The target is the putative pre-16S rRNA nuclease of Campylobacter jejuni.

Target sequence: MRALALDVGLKRIGVALCIDKKIALPLDAVLRKNRNQAANEIKNLLKIHEISLLIVGIPKGGSSEEEMTRRIKHFVSLLEFDKEICFVDESGTSKEALGYGVANTRKKDGKLDSLSAFIMIKDYFAL

Starting binder sequence: QTEVEREYEFFKRQAEQGVSERELLEAMRRFLREYLRERLGGLSEEQEDRVAEIIAEQYRRAIEEYLRERRQ

Folding the sequences together gives this model.
């Protein structure tokens, strides 16, 4: 079985893959040039990697939590993914456990956003 | 099939042929650092090393389990 994790941001979507519940790794992030383009790129990843579980982070406890959750779920609906979808609380991620500090975290083309997805999917499978 | 999946199969074959765990881990870390540099540009070398080590340990555990099952 294979799972894909998404960290859906306003401009970029972080992406990570888990193979056989054993190996989690980050993938290239998807830039959101427009809603349809980003959804089509994720659909492609879902097919290519034969994904059976989609894990999607949602923010908890933020002042805009309700609005952000609605926007994330709307984006997910565009994927037309017909297998299991699990929404997880990204506020409890173990990003700090990787030992890379937030000092001077650079986002050039959204590739660093996939570290967030990697942490999420690694924690999901207790890897 | 992804690049990472191809390398995982390669490492399994090397483990079956008796390559030591130390040599395998060193090779895995080298591959993963290059993978991360290419895919996730903007990481420091320390960050690359840390993430590569985490993923290499995942590989090591998966291969150990695979070999244990084959002896059965």
């Amino acid at each position: 079985m294979r799972a894909l994790a998404l960290d859906v941001g306003l401009k970029r979507i972080g992406v990570a893959l888990c193979i056989d519940k054993k190996i989690a790794l980050p993938l290239d992030a998807v830039l959101r040039k427009n809603r349809n383009q980003a959804a089509n790129e994720i659909k492609n990843l879902l097919k290519i990697h034969e994904i059976s579980l989609l894990i999607v982070g949602i923010p908890k406890g933020g002042s805009s939590e309700e609005e952000m959750t609605r926007r994330i779920k709307h984006f997910v609906s565009l994927l037309e993914f017909d297998k299991e979808i699990c929404f997880v609380d990204e506020s409890g991620t173990s990003k700090e456990a990787l030992g890379y500090g937030v000092a001077n975290t650079r986002k050039k083309d959204g590739k660093l956003d996939s570290l967030s997805a990697f942490i999420m999917i690694k924690d999901y499978f207790a890897l | 099939q992804t690049e990472v999946e191809r390398e995982y199969e390669f490492f399994k074959r090397q483990a079956e042929q008796g390559v030591s765990e130390r040599e395998l881990l060193e090779a895995m870390r080298r591959f993963l650092r290059e993978y991360l540099r290419e895919r996730l540009g903007g990481l420091s070398e320390e960050q690359e090393d840390r993430v590569a080590e985490i993923i290499a340990e995942q590989y090591r555990r998966a291969i150990e389990e695979y070999l244990r099952e084959r002896r059965q």

All structures and binding effects described here are computed, and none is an experimental measurement.

The first design changes the binder's Leu40 to Glu and Arg50 to Val. Leu40, in a loop, rests on target Pro26 and Lys111, while Arg50, in helix 3, has no steady partner. The pair is predicted to weaken binding, so the start remains the incumbent, the best design so far. Val50 reaches target Tyr100, and Glu40 hydrogen-bonds to the Leu27 backbone but lies near target Asp113. Repulsion between the two acids may contribute.

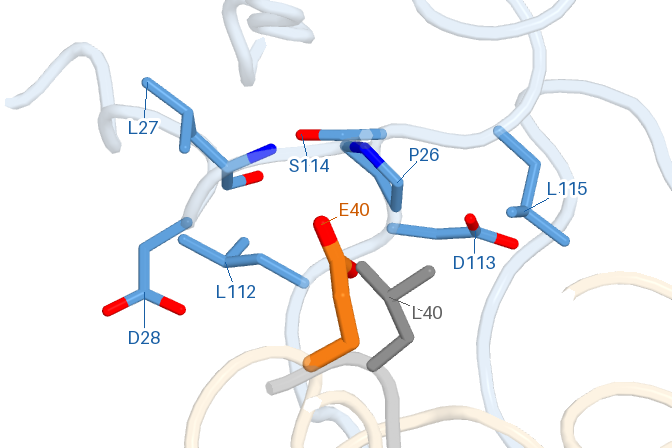
Leu40 to Glu near target Pro26, Leu27 and Asp113, with the old side chain gray, the new one orange and target residues blue. In every panel, a dashed line is a polar contact in that particular model; a bond that most other predictions lack is treated as absent in the text.

Next, Leu40 to Met alone alters that contact with target Pro26 and Lys111. Predicted binding weakens slightly. Methionine keeps both partners and adds Leu115, but binder Arg39 loses its salt bridge to target Asp28. The flexible chain may also cost more to hold in place than leucine.

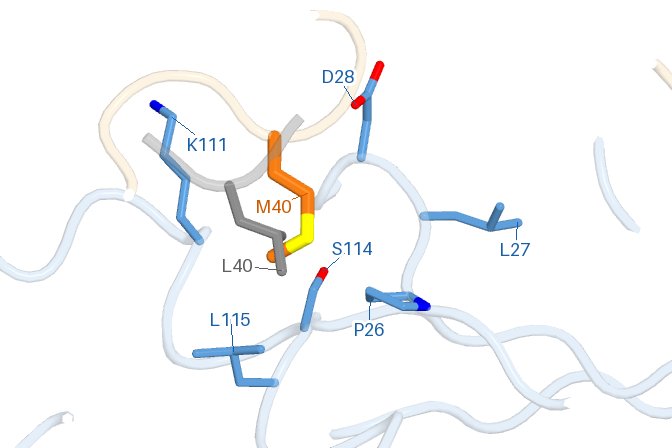
Leu40 to Met beside target Pro26, Lys111 and Leu115.

In helix 3, Arg50 to Phe changes an unengaged residue, and Ile54 to Phe changes one lying against target Lys122. Together they are expected to weaken binding. Phe50 meets target Tyr100 and Phe54 adds Phe118, but binder Tyr8 and Gln58 lose their packing against target Ile23 and Ala24, respectively. Accommodating the rings may shift the binder away from that strand.

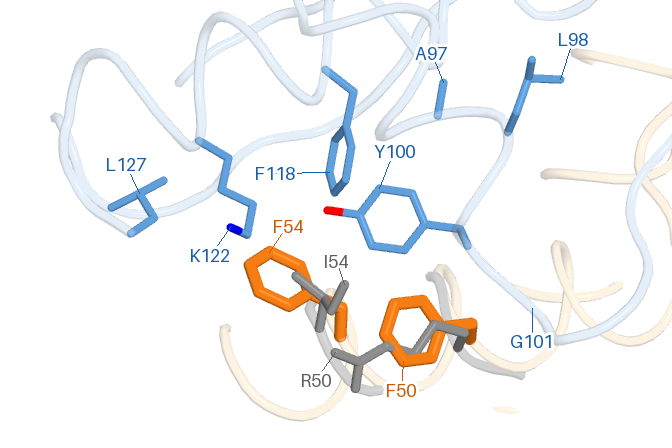
Ile54 to Phe and Arg50 to Phe near target Tyr100, Phe118 and Lys122.

Leu40 to Trp puts an indole where leucine meets target Pro26 and Lys111. Modelled binding is weaker. Tryptophan extends to target Ser114 and Leu115, yet binder Tyr35 loses its hydrogen bond to the target's Pro26 backbone. The bulk probably gains contact at its neighbour's expense.

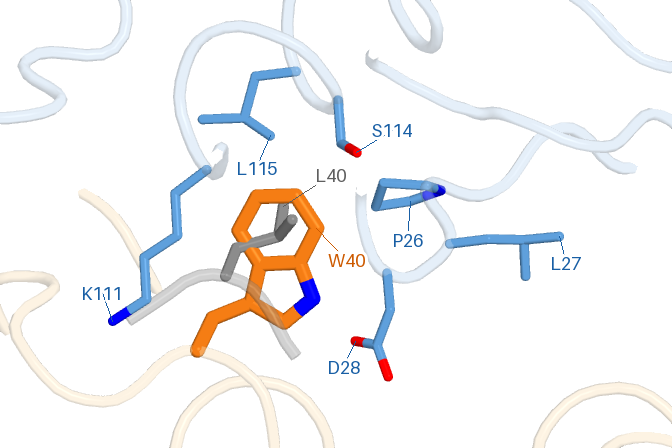
Leu40 to Trp among target Pro26, Lys111, Ser114 and Leu115.

Another design combines Leu40 to Gly, at target Pro26 and Lys111, with Ile54 to Met, at target Lys122. This is predicted to weaken binding. Met54 spreads onto target Ala97, Leu98 and Phe118, while Gly40 only grazes Asp28. Losing the leucine plausibly outweighs the new packing, though the two effects are not separated.

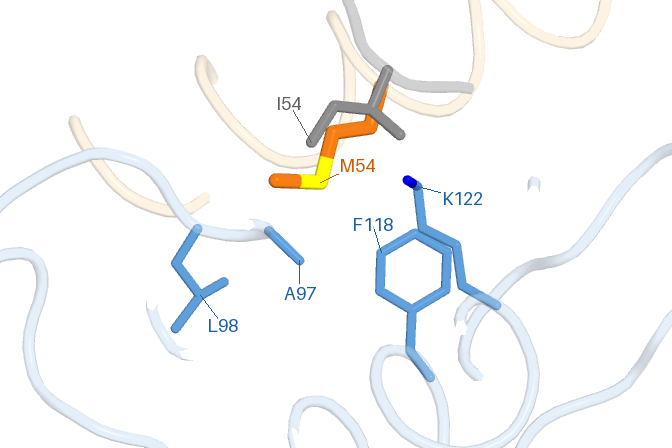
Ile54 to Met with target Ala97, Leu98, Phe118 and Lys122.

Helix 2 receives Leu36 to Tyr and Arg39 to Tyr, where the leucine touches target Pro26 and the arginine pairs with Asp28. Computed binding weakens sharply. Both tyrosines hydrogen-bond to the target backbone, but binder Tyr35 loses its bond to target Pro26, and binder Leu40 comes off that proline. The rings may crowd out a better arrangement.

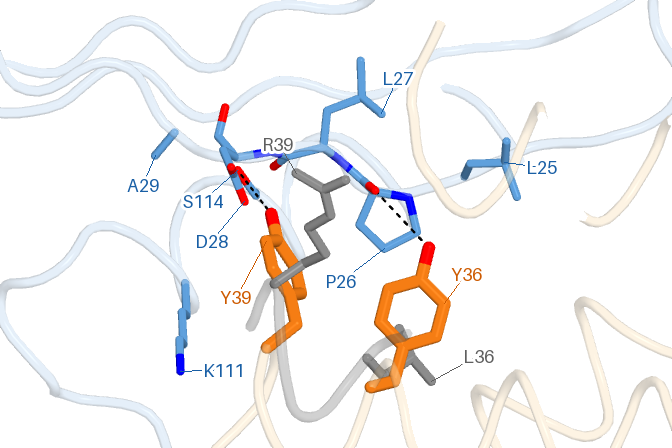
Leu36 to Tyr and Arg39 to Tyr around target Pro26, Leu27, Asp28 and Ser114.

Tyr8 to Phe removes the hydroxyl from a helix 1 residue that leans on target Ile23. Predicted binding is essentially unchanged, and the incumbent stays. Phe8 has no persistent target contact, which suggests that the original one contributes little.

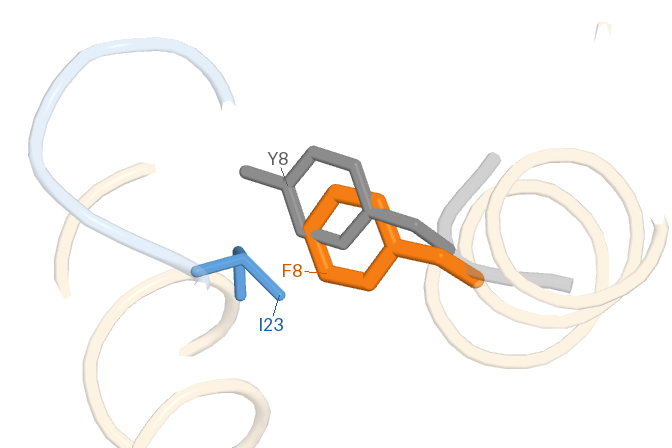
Tyr8 to Phe next to target Ile23.

Arg39 to His replaces the helix 2 partner in the salt bridge with target Asp28. The design is expected to bind about as well as the incumbent and is not kept. Histidine sits against the aspartate and hydrogen-bonds to it, apparently an adequate substitute for the charge pair.

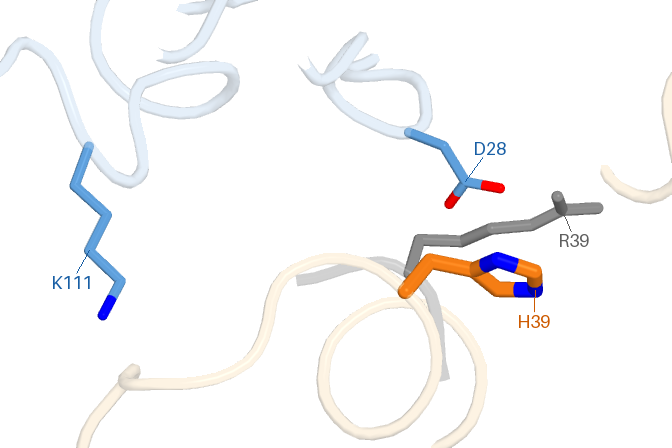
Arg39 to His near target Asp28 and Lys111.

Tyr59 to Phe removes the hydroxyl from a helix 3 ring lying on target Ile23. The replacement is predicted to strengthen binding, and this design becomes the incumbent. The ring keeps its partner, and binder Ile54 gains target Phe118. The contacts change little, but this nonpolar spot may prefer a ring with no hydroxyl to strip of water.

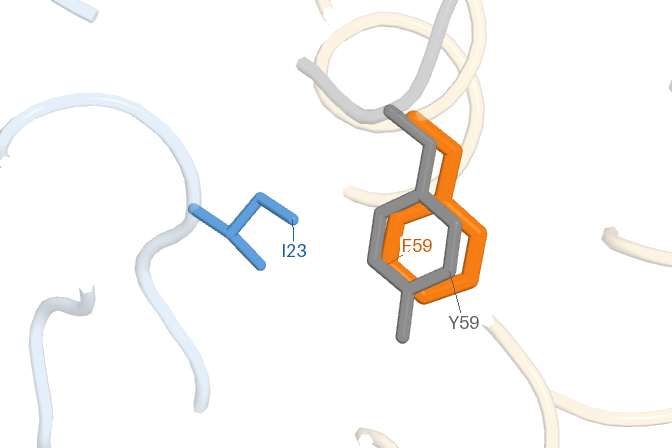
Tyr59 to Phe beside target Ile23.

On that background come Val4 to Gly in helix 1 and Gln47 to Glu in helix 3. The valine contacts target Leu25, while the glutamine now just brushes target Gly101, Val102 and Thr105. Modelled binding strengthens, and both replacements are carried forward. Gly4 scarcely reaches the target and Glu47 has no stable partner, but binder Tyr35 now packs against target Pro26, and binder Leu40 against Ser114 and Leu115. The binder may settle differently, though neither replacement can be credited alone.

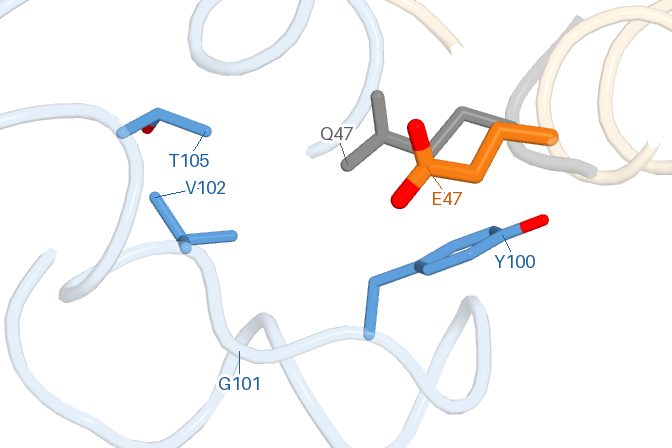
Gln47 to Glu near target Tyr100, Gly101, Val102 and Thr105.

Val51 to Leu lengthens a helix 3 side chain that touches target Phe118. It makes no appreciable difference to predicted binding, so valine stays. Leucine contacts target Val102 and Leu115 instead, seemingly an even exchange of hydrophobic partners.

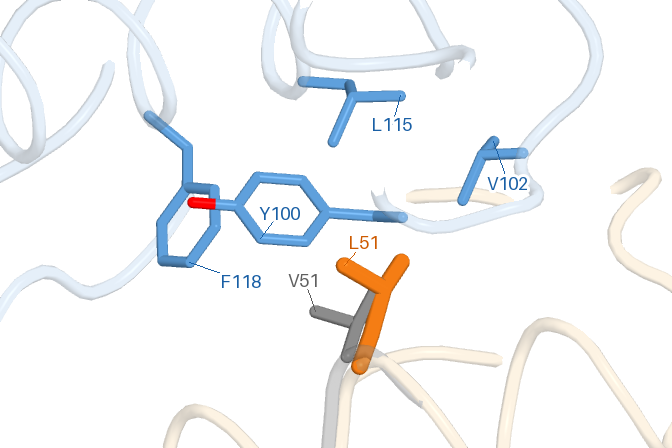
Val51 to Leu among target Val102, Leu115 and Phe118.

In helix 2, Tyr35 to Val replaces a residue that lies against target Pro26 and hydrogen-bonds to its backbone. This is predicted to weaken binding greatly. Valine makes no lasting contact with the target. It is probably too short to reach the proline, has no hydroxyl to offer, and may also suit the helix less well.

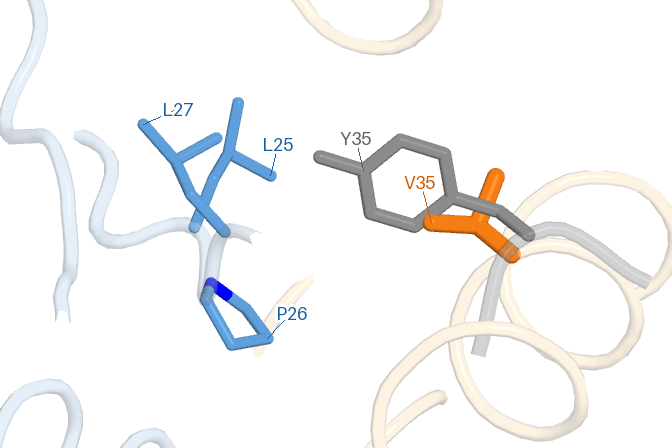
Tyr35 to Val beside target Leu25, Pro26 and Leu27.

Gln58 to Phe changes a helix 3 residue that fits against target Ile23 and Ala24 and hydrogen-bonds to the Ala24 backbone. Expected binding is far weaker. The binder cannot be placed reliably on the target, so its new contacts are unknown. A bulky ring unable to hydrogen-bond is presumably a poor match for the strand's backbone.

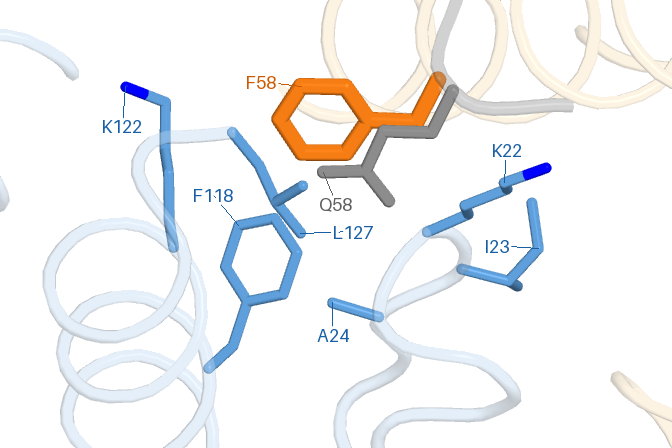
Gln58 to Phe with target Lys22, Ile23 and Ala24.

Glu9 to Asp, at a helix 1 position with no steady target contact, is paired with Leu40 to Gly, where leucine now covers target Pro26, Ser114 and Leu115. The prediction is weaker binding. Asp9 stays unengaged, Gly40 merely skims target Lys111, and binder Leu43 leaves target Leu112. Lost packing and a looser loop are likely causes, although aspartate could also destabilise the helix.

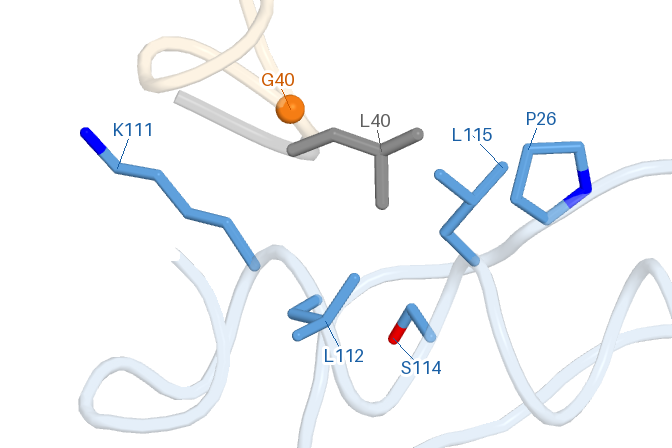
Leu40 to Gly near target Pro26, Lys111, Ser114 and Leu115.

Thr2 to Glu alters the binder's N-terminal loop where it touches target His49. Predicted binding strengthens slightly, making this the incumbent. Glutamate keeps that contact and adds target Leu27, while binder Arg39 loses its salt bridge to Asp28. The longer side chain's reach may explain the small gain.

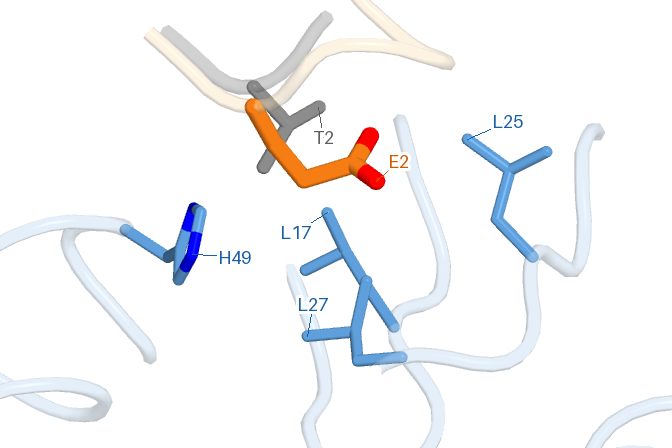
Thr2 to Glu beside target Leu27 and His49.

Gly4 to Phe in helix 1 comes with Glu38 to Asp in helix 2. The old residues make only glancing contact with target Leu25 and Lys111, respectively. The combination is computed to weaken binding substantially. Phe4 nestles against target Ile19, Ile23 and Leu25, and Asp38 has no regular partner. Meanwhile binder Glu2 loses target Leu27 and His49, and binder Glu5 loses Ile19. The ring may displace the start of helix 1, though a cost from the aspartate cannot be excluded.

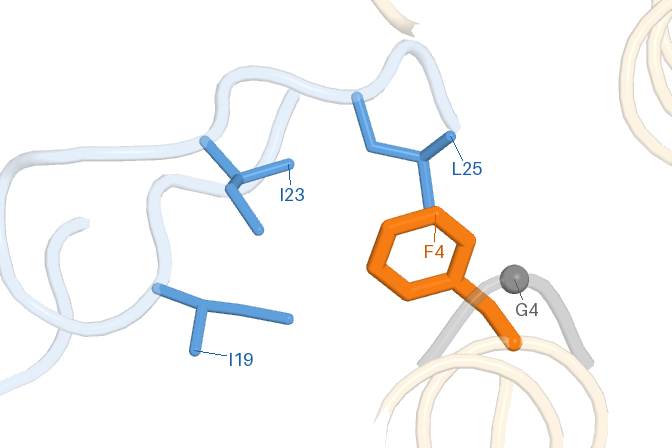
Gly4 to Phe among target Ile19, Ile23 and Leu25.

The best design overall carries Thr2 to Glu, Val4 to Gly, Gln47 to Glu and Tyr59 to Phe. Its interface is modelled with confidence, and it is predicted to bind far more strongly than the start.

Its sequence: QEEGEREYEFFKRQAEQGVSERELLEAMRRFLREYLRERLGGLSEEEEDRVAEIIAEQFRRAIEEYLRERRQ

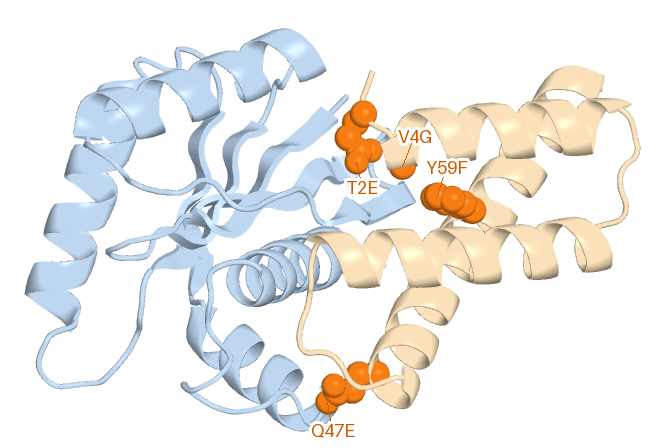
The whole final complex, with the target pale blue, the binder pale orange and the side chains that differ from the start as orange spheres.

The predictions favor a binder that follows the target from Ile23 to Pro26, covering nonpolar side chains and hydrogen-bonding to the backbone. Binder Tyr35 and Gln58 do both, and each single replacement tried there carries a large predicted cost. Position 59 prefers phenylalanine to tyrosine against target Ile23, and position 40 does best with a medium-sized hydrophobe, leucine, against target Pro26, Ser114 and Leu115. Glutamate at binder position 2 helps a little, while Gly4 and Glu47 are supported as a pair. The binder tolerates phenylalanine at 8, histidine at 39 and leucine at 51.

The predictions disfavor tryptophan at position 40 and, on the less direct evidence of paired replacements, an acid or glycine there and added aromatic rings at 4, 36 and 39, or 50 and 54. Those bulkier designs all gain local contacts while losing others, so the favored side chain is one that fits without disturbing the packing and backbone hydrogen bonds around it.